# Substitutions in a nanobody designed against a YopX domain protein

The target was a YopX protein domain-containing protein from *Paenibacillus*.

Target sequence: MKIYINNIQRDVDEGYVIDFVSSYGVGVATYIGEKPAPNKECFVEVDIEGVLRWGEDIEKCSAKLYKIEKLGNLIWIYGTLESLDEDGYAILRIGESIVSLETSGQNFPIGSNIKVKSSNVKLYDVGY

Starting nanobody, numbered sequentially along the chain: EVQLVESGGGLVQAGGSLRLSCVASGITLDGKLLAWYRQPPGNERDWVATIVNDFKAYADSVKGRFTVSRDNAKNTLYLQMNSLEPEDTATYYCWDYANDIWGQGTLVTVSS

Folding the sequences together gives this model.
Amino acid sequence: MKIYINNIQRDVDEGYVIDFVSSYGVGVATYIGEKPAPNKECFVEVDIEGVLRWGEDIEKCSAKLYKIEKLGNLIWIYGTLESLDEDGYAILRIGESIVSLETSGQNFPIGSNIKVKSSNVKLYDVGY
Amino acid sequence: EVQLVESGGGLVQAGGSLRLSCVASGITLDGKLLAWYRQPPGNERDWVATIVNDFKAYADSVKGRFTVSRDNAKNTLYLQMNSLEPEDTATYYCWDYANDIWGQGTLVTVSS
Repeated sequence: MKIYINNIQRDVDEGYVIDFVSSYGVGVATYIGEKPAPNKECFVEVDIEGVLRWGEDIEKCSAKLYKIEKLGNLIWIYGTLESLDEDGYAILRIGESIVSLETSGQNFPIGSNIKVKSSNVKLYDVGY
Repeated sequence: EVQLVESGGGLVQAGGSLRLSCVASGITLDGKLLAWYRQPPGNERDWVATIVNDFKAYADSVKGRFTVSRDNAKNTLYLQMNSLEPEDTATYYCWDYANDIWGQGTLVTVSS
């Protein structure tokens, strides 16, 4: 996912809490690795830390939407459930990007439009 | 005290154009992360566009039709809306990310 890093809020043990803009909206996440430059575009992989519960952290959405929405430190990510394996690892499709999810409970059908909430979004620099 | 006031909403025919304004007081808009959101009747608030410095981003549903811009001299955020569709009917809000401040909204109604 291509993002614009607006600001570095604070240092944390695993990296840096940043504000970012994407093609899908505004978010807040922990950037993992070396301190990123503010006011710069970069490419990241997006991961949500922790186990997400179907029907609680993951809800059905009536419309096909690709967006990231920030509410305080909480992030909602809207997309389509592209895949789910037997261990509960899911791929959320958001436009031309994907987000990896670890899930538990009774899943929605593959192809469902969903929204996912988390306060533990991680961004990893894509190689280079 | 930070305040955001939207204006320029109204009734417009499909295919028409409209320009929304968001006037800020209590902050300088230069260098700030600012966004437009909209809330269609009976639906959740949706992201429309963001501007920060020279960087602009748009929701897919408005890409190529809407343009976000800022006039630092007037301390005003703009949303130029072209080729309007009935699905664009909503209350439009401007948002200041840093202070988490919303305007009161301006209603846009697109009729066929």

All structures and effects on binding described here were computed predictions, and none was measured.

## Phe55 to Leu

The first mutant replaced Phe55, in the binder's CDR2, which lay against target Tyr4, Val21 and Glu41. Compared with the starting design, the computed outcome was negative for binding. Leucine kept Tyr4 and Val21 but lost Glu41, suggesting that it covered this patch less well than a flat ring.

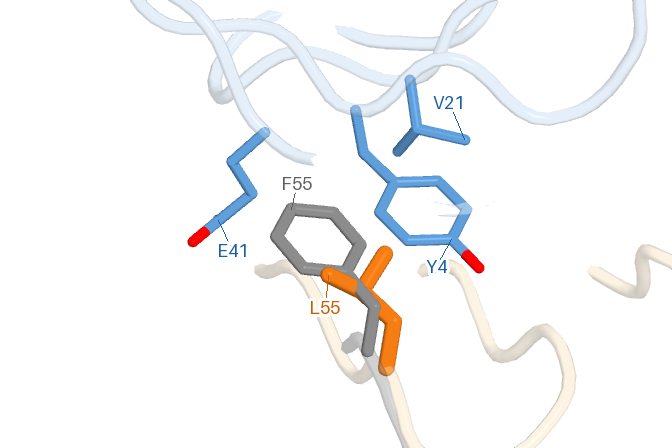
Phe55 to Leu beside target Tyr4, Val21 and Glu41, with the old side chain gray, the new one orange and target residues blue. Each close-up shows one of several predicted models, with close polar atoms joined by dashes; only those that persist from model to model count as bonds in the text.

## Tyr97 to Thr

Tyr97, in CDR3, hydrogen-bonded to target Asp19 and rested against that residue, Val26 and Lys70. The threonine mutant was predicted to be a severely compromised binder. It could not be placed reliably on the target, probably because so short a side chain could not span the surface the ring had covered.

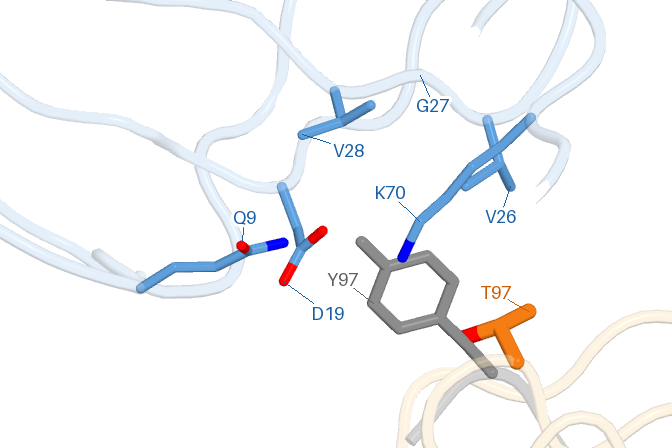
Tyr97 to Thr near target Asp19, Val26 and Lys70.

## Tyr97 to Phe

This substitution removed only the hydroxyl of the tyrosine, its hydrogen-bonding link to target Asp19. It produced tighter predicted binding and was carried forward as the running best. Phenylalanine retained the contacts with Asp19, Val26 and Lys70 and added target Val28. Nonpolar packing apparently mattered more here than the hydrogen bond.

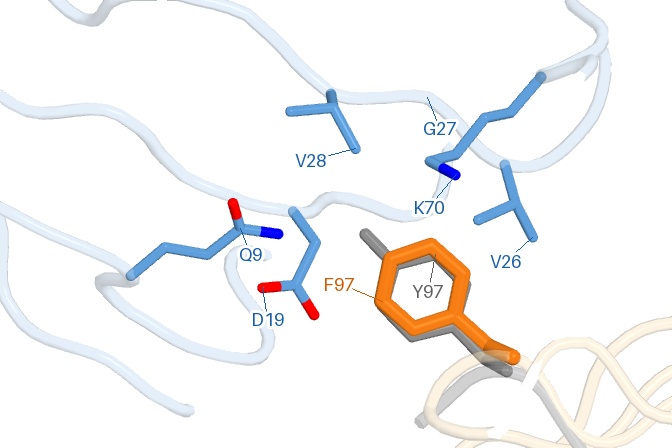
Tyr97 to Phe among target Asp19, Val26, Val28 and Lys70.

## Phe55 to Trp

Tryptophan enlarged the binder ring that met target Tyr4, Val21 and Glu41. Against the running best, the computed effect on binding was unfavorable. The indole preserved these contacts and hydrogen-bonded to Glu41, but binder Thr50 lost touch with target Val26. The extra bulk may have disturbed neighboring packing.

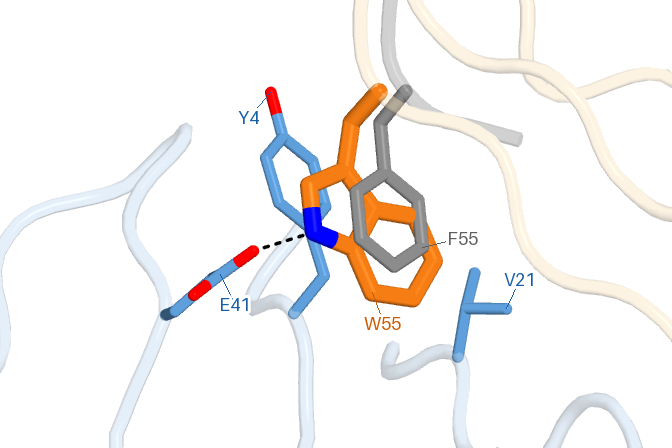
Phe55 to Trp with target Tyr4, Val21 and Glu41.

## Thr50 to Asn

Thr50, in CDR2, sat against target Val21 and Val26. The asparagine mutant behaved in the prediction as a much poorer binder. Asn50 touched only Val26, and the hydrogen bond between binder Glu44 and target Tyr78 disappeared. A polar amide was probably a poor substitute for threonine's methyl group beside the valines.

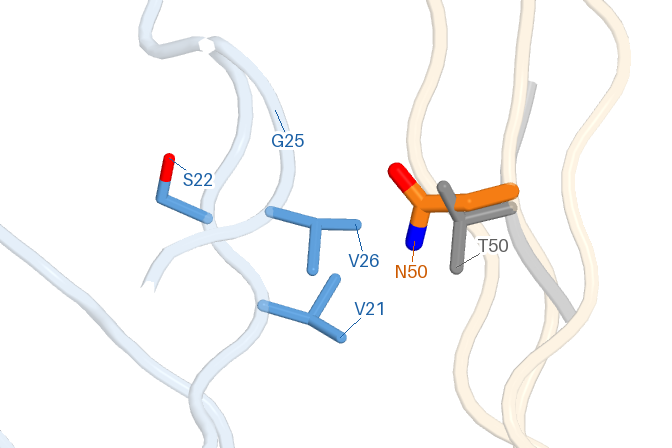
Thr50 to Asn beside target Val21 and Val26.

## Leu33 to Gln and Phe55 to Trp

Leu33, in CDR1, contacted target Asn6, Val21 and Val26, while Phe55 adjoined Tyr4, Val21 and Glu41. Substituting both produced far weaker predicted binding, with no dependable model of the complex. Tryptophan alone had been less damaging, which cast suspicion on the polar glutamine.

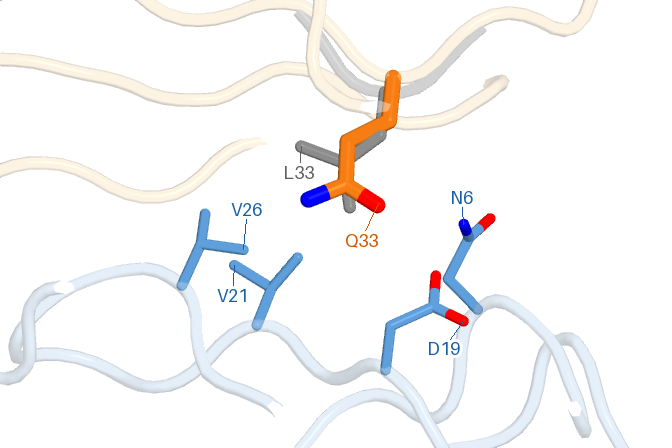
Leu33 to Gln, superimposed on the earlier design's pose, near target Asn6, Val21 and Val26.

## Leu33 to Val and Ala57 to Leu

This mutant shortened Leu33, the binder's contact with target Asn6, Val21 and Val26, and enlarged Ala57 in CDR2, which only grazed target Val21 and Ser22. The computed outcome was strongly negative for binding, and the binding orientation was uncertain. Valine may have left a gap, or leucine may have crowded the interface; the two effects could not be separated.

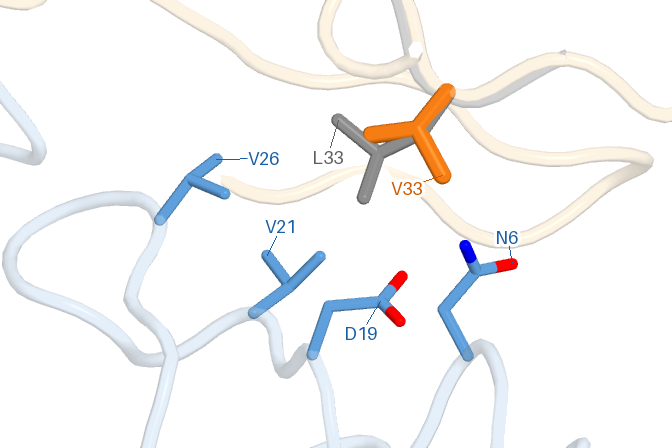
Leu33 to Val, overlaid on the earlier design's pose, with target Asn6, Val21 and Val26.

## Leu33 to Gln

Here glutamine was the only substitution, replacing the leucine next to target Asn6, Val21 and Val26. The mutant was modelled as a badly impaired binder and had no convincing placement. This change alone therefore sufficed for a large predicted loss, plausibly because burying an amide against valines sheds water without supplying replacement hydrogen bonds.

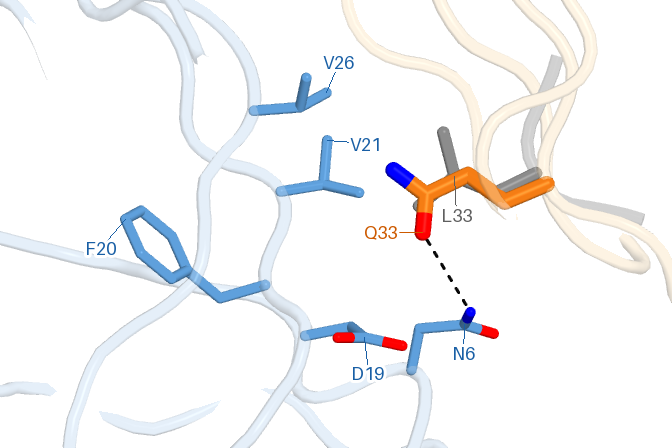
Leu33 to Gln near target Asn6, Val21 and Val26.

## Leu33 to Gln and Asn53 to Asp

The same glutamine was paired with aspartate in place of Asn53, a CDR2 residue hydrogen-bonded to target Asn39. The pair gave far weaker predicted binding and no trustworthy pose. Aspartate lacks asparagine's side-chain hydrogen-bond donor, but any effect of that was masked by the glutamine.

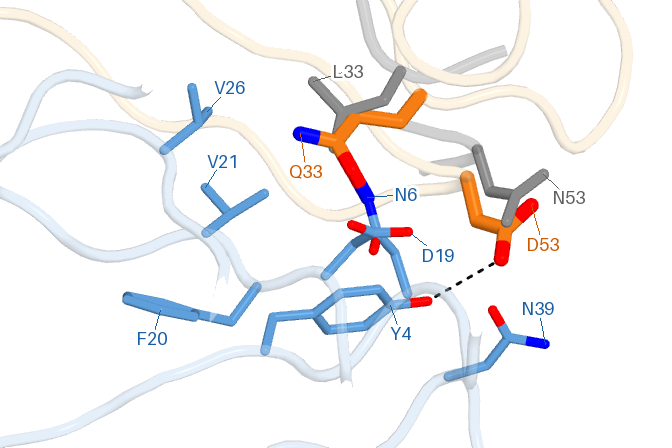
Leu33 to Gln and Asn53 to Asp, with target Asn6, Val21, Val26 and Asn39.

## Val52 to Met and Phe55 to Leu

Both CDR2 residues leaned on target Tyr4, and Phe55 also reached Val21 and Glu41. Relative to the running best, the calculation was heavily against binding, and it yielded no reliable arrangement. The loss exceeded that from Leu55 alone, so the longer methionine probably fitted poorly beside Tyr4, at least in this combination.

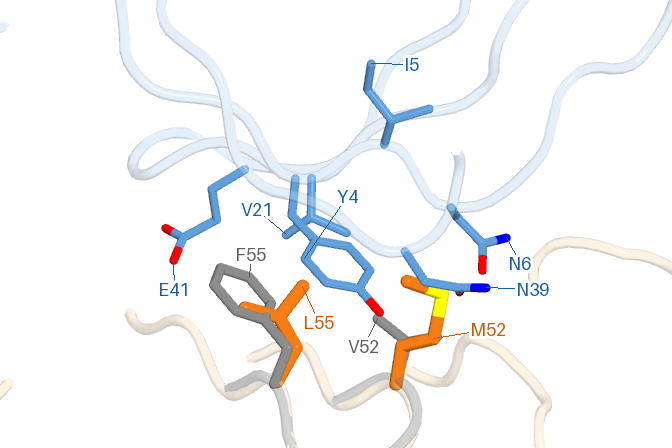
Val52 to Met and Phe55 to Leu, laid over the earlier design's pose, near target Tyr4, Val21 and Glu41.

## Asn53 to Arg and Phe55 to Tyr

This mutant lengthened the binder side chain bonded to target Asn39 and added a hydroxyl to the ring touching Tyr4, Val21 and Glu41. It was predicted to be an improved binder and became the running best, with Phe97 retained.

Arg53 hydrogen-bonded to target Tyr4 and Asn6 as well as Asn39. Tyr55 kept the ring's contacts and hydrogen-bonded to Glu41, while framework Glu44 gained contact with target Leu65. Arginine's reach and multiple donors seemed to suit this polar patch, and tyrosine offered a donor without tryptophan's bulk. Neither was tested alone, so the gain belonged to the pair.

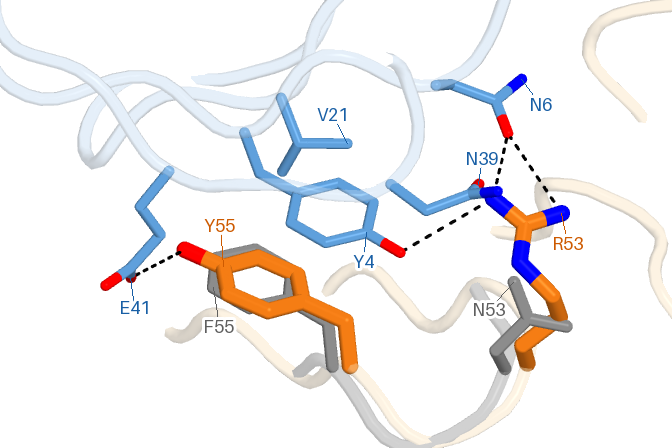
Asn53 to Arg and Phe55 to Tyr with target Tyr4, Asn6, Val21, Asn39 and Glu41.

## Leu33 to Met and Tyr55 to Val

Leu33 still met target Asn6, Val21 and Val26, and Tyr55 covered Tyr4, Val21 and Glu41. Replacing both greatly weakened predicted binding. Met33 exchanged Val26 for target Asp19, and Val55 touched only Tyr4. Binder Phe97 also lost Val26, and Glu44 lost Leu65. A new salt bridge from binder Asp46 to target Lys67 apparently could not offset the thinner coverage of the valines.

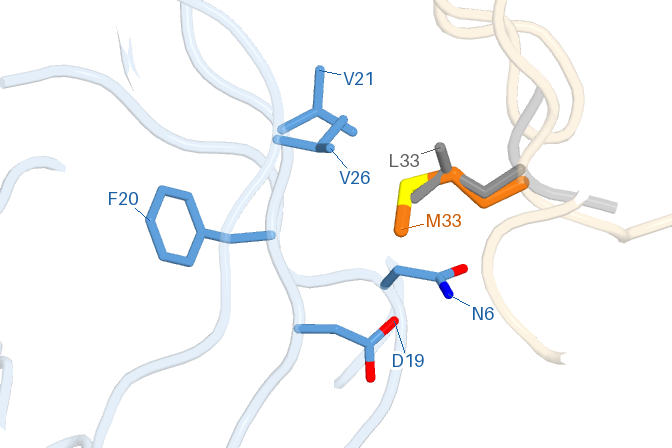
Leu33 to Met among target Asn6, Asp19, Val21 and Val26.

## Tyr55 to Thr and Phe97 to Met

This mutant exchanged two binder rings: Tyr55, bonded to target Glu41, and Phe97, against Asp19, Val26, Val28 and Lys70. The computed result was sharply negative for binding. Thr55 retained only target Tyr4, and Met97 missed Val28. Again binder Asp46 paired with Lys67 and Glu44 left Leu65. Reduced packing at either substituted position could have been responsible.

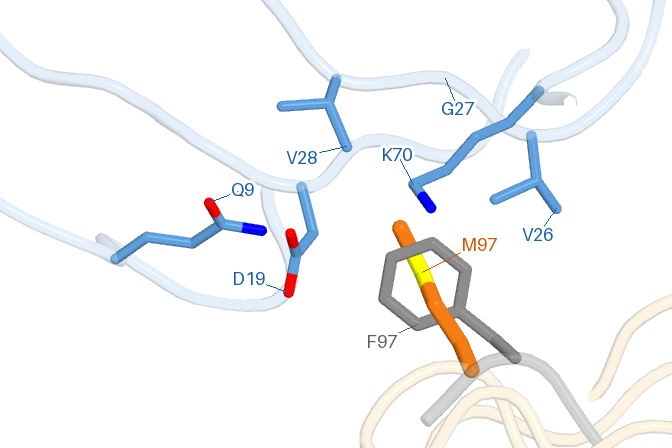
Phe97 to Met near target Asp19, Val26, Val28 and Lys70.

## Leu33 to Asn and Val52 to Ile

Asparagine replaced the leucine beside target Asn6, Val21 and Val26, and isoleucine enlarged the valine against target Tyr4. The mutant was expected to be a far poorer binder, and its position on the target remained unresolved. This echoed the amide of Gln33, although isoleucine's contribution was unknown.

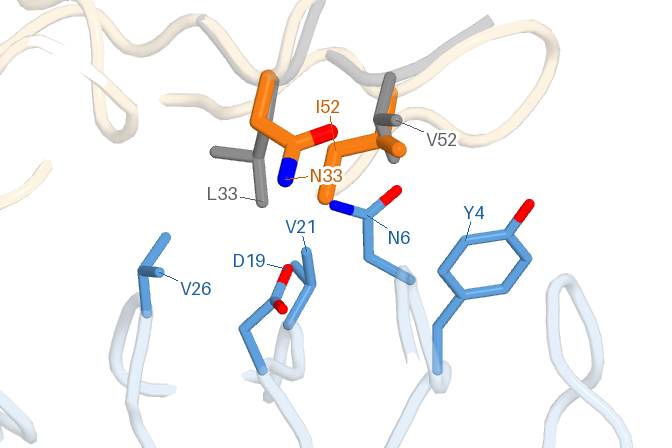
Leu33 to Asn and Val52 to Ile, superimposed on the earlier design's pose, with target Tyr4, Asn6, Val21 and Val26.

## Phe97 to Ile

Isoleucine kept binder position 97 hydrophobic but removed the ring spanning target Asp19, Val26, Val28 and Lys70. It produced much weaker predicted binding. Ile97 held the valines but lost Asp19 and Lys70, implying that the site required the breadth of a ring as well as nonpolar character.

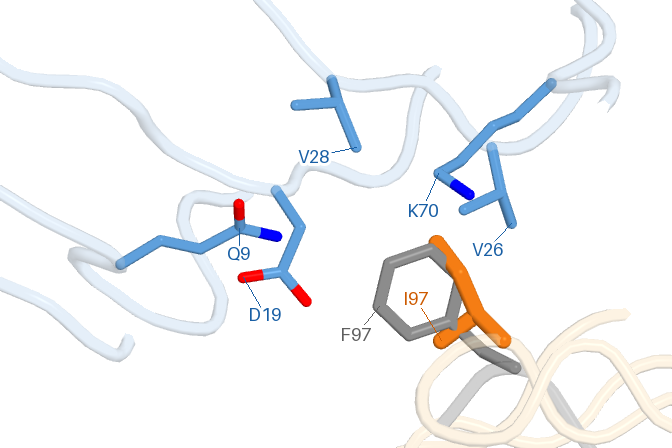
Phe97 to Ile with target Asp19, Val26, Val28 and Lys70.

## Tyr55 to Leu

Tyr55 lay against target Tyr4, Val21 and Glu41, hydrogen-bonding to the last. With leucine there, computed binding fell below that of the running best. The packing partners remained, but the hydrogen bond was gone. Binder Arg53 settled against target Asn39, and Glu44 lost Leu65. As with the earlier leucine, an aliphatic side chain seemed an incomplete substitute for a ring.

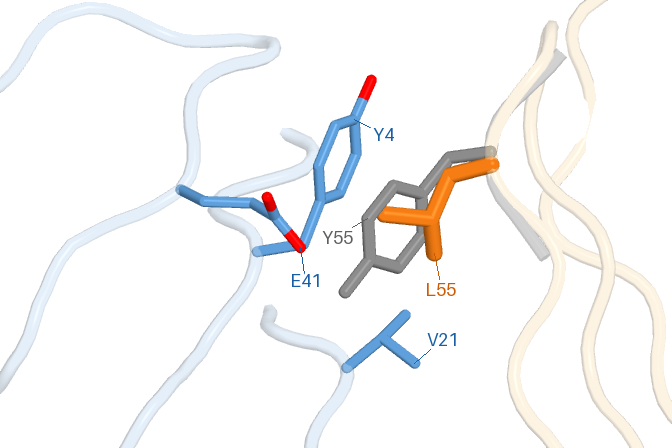
Tyr55 to Leu beside target Tyr4, Val21 and Glu41.

## Thr50 to Val and Tyr55 to Val

Valines replaced both Thr50, against target Val21 and Val26, and Tyr55, against Tyr4, Val21 and Glu41. The mutant behaved as a compromised binder in the prediction. Val50, similar in shape to threonine, kept both its partners, whereas Val55 kept only Tyr4, making it the likelier cause.

The framework contacts also shifted. Binder Asp46 formed a salt bridge with target Lys67, Arg45 lost its backbone hydrogen bond to that lysine, and Glu44 lost Leu65. In CDR2, Arg53 gained packing against target Asn39.

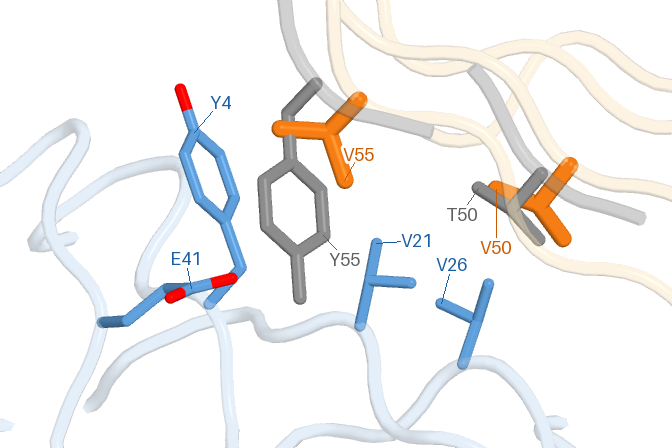
Thr50 to Val and Tyr55 to Val with target Tyr4, Val21, Val26 and Glu41.

## Thr50 to Leu

This substitution put a larger hydrophobic residue where threonine met target Val21 and Val26. The result was far weaker predicted binding. Leu50 touched only Val21, and binder Glu44 lost Leu65, although Arg53 gained a hydrogen bond to the backbone of target Asn6. Since asparagine had also lost a valine while Val50 kept both, the site appeared to favor a compact, β-branched shape.

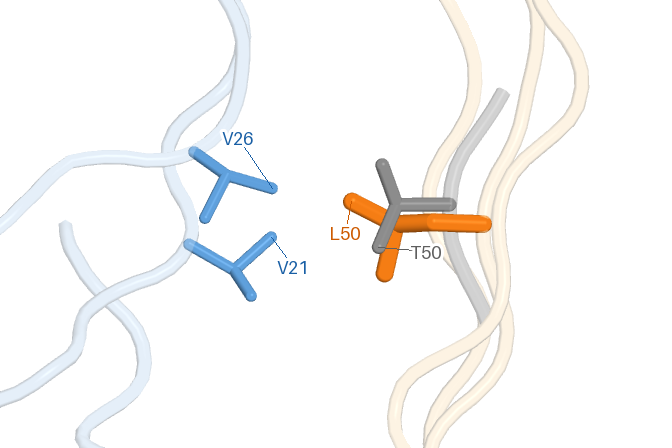
Thr50 to Leu near target Val21 and Val26.

## Tyr55 to Gly and Phe97 to His

Glycine removed the side chain covering target Tyr4, Val21 and Glu41, while histidine put a smaller, polar ring where Phe97 met Asp19, Val26, Val28 and Lys70. The computed outcome was strongly negative for binding, and no credible complex emerged. Both substitutions plausibly reduced nonpolar packing, but their shares could not be assigned.

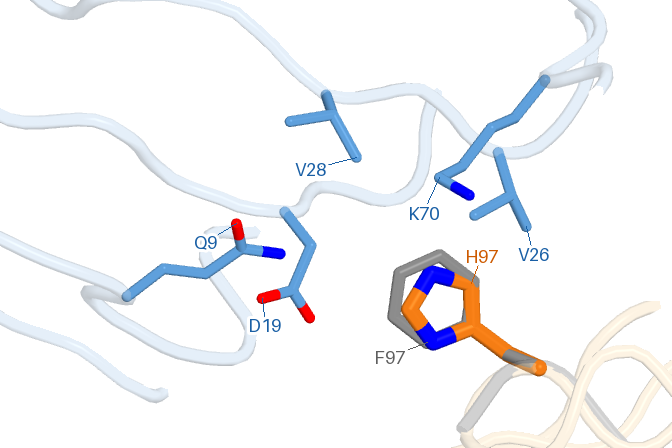
Phe97 to His, overlaid on the earlier design's pose, with target Asp19, Val26, Val28 and Lys70.

## The final design

The best design overall combined Tyr97 to Phe, Asn53 to Arg and Phe55 to Tyr. It was predicted to bind far better than the starting nanobody, and its interface was modelled with confidence.

Final sequence: EVQLVESGGGLVQAGGSLRLSCVASGITLDGKLLAWYRQPPGNERDWVATIVRDYKAYADSVKGRFTVSRDNAKNTLYLQMNSLEPEDTATYYCWDFANDIWGQGTLVTVSS

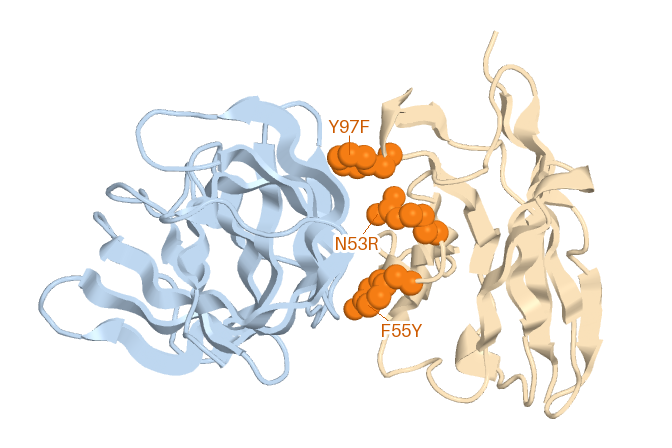
The whole final complex, with the target pale blue, the binder pale orange and side chains that differ from the start as orange spheres.

## What the target wants from a binder

The predictions favored close nonpolar packing around target Val21, Val26 and Val28. On the binder, this meant leucine at position 33, a small β-branched residue at 50, preferably threonine, and phenylalanine at 97, whose ring also reached target Asp19 and Lys70. At the more polar patch of target Tyr4, Asn6, Asn39 and Glu41, they favored Arg53 together with Tyr55, with Val52 retained beside Tyr4.

Binder Trp47 rested on target Ser23, Tyr24 and Gly25, and Trp95 on Val26. Framework Glu44 met target Cys61 and Leu65, and Arg45 made a backbone hydrogen bond to Lys67. None of these binder residues was varied, so their preferences remained unknown.

The predictions disfavored amides at binder positions 33 and 50, leucine at 50, nonaromatic residues at 55 and 97, and tryptophan at 55. An added hydrogen bond or salt bridge was not expected to improve binding when it came with lost packing against the target's valines.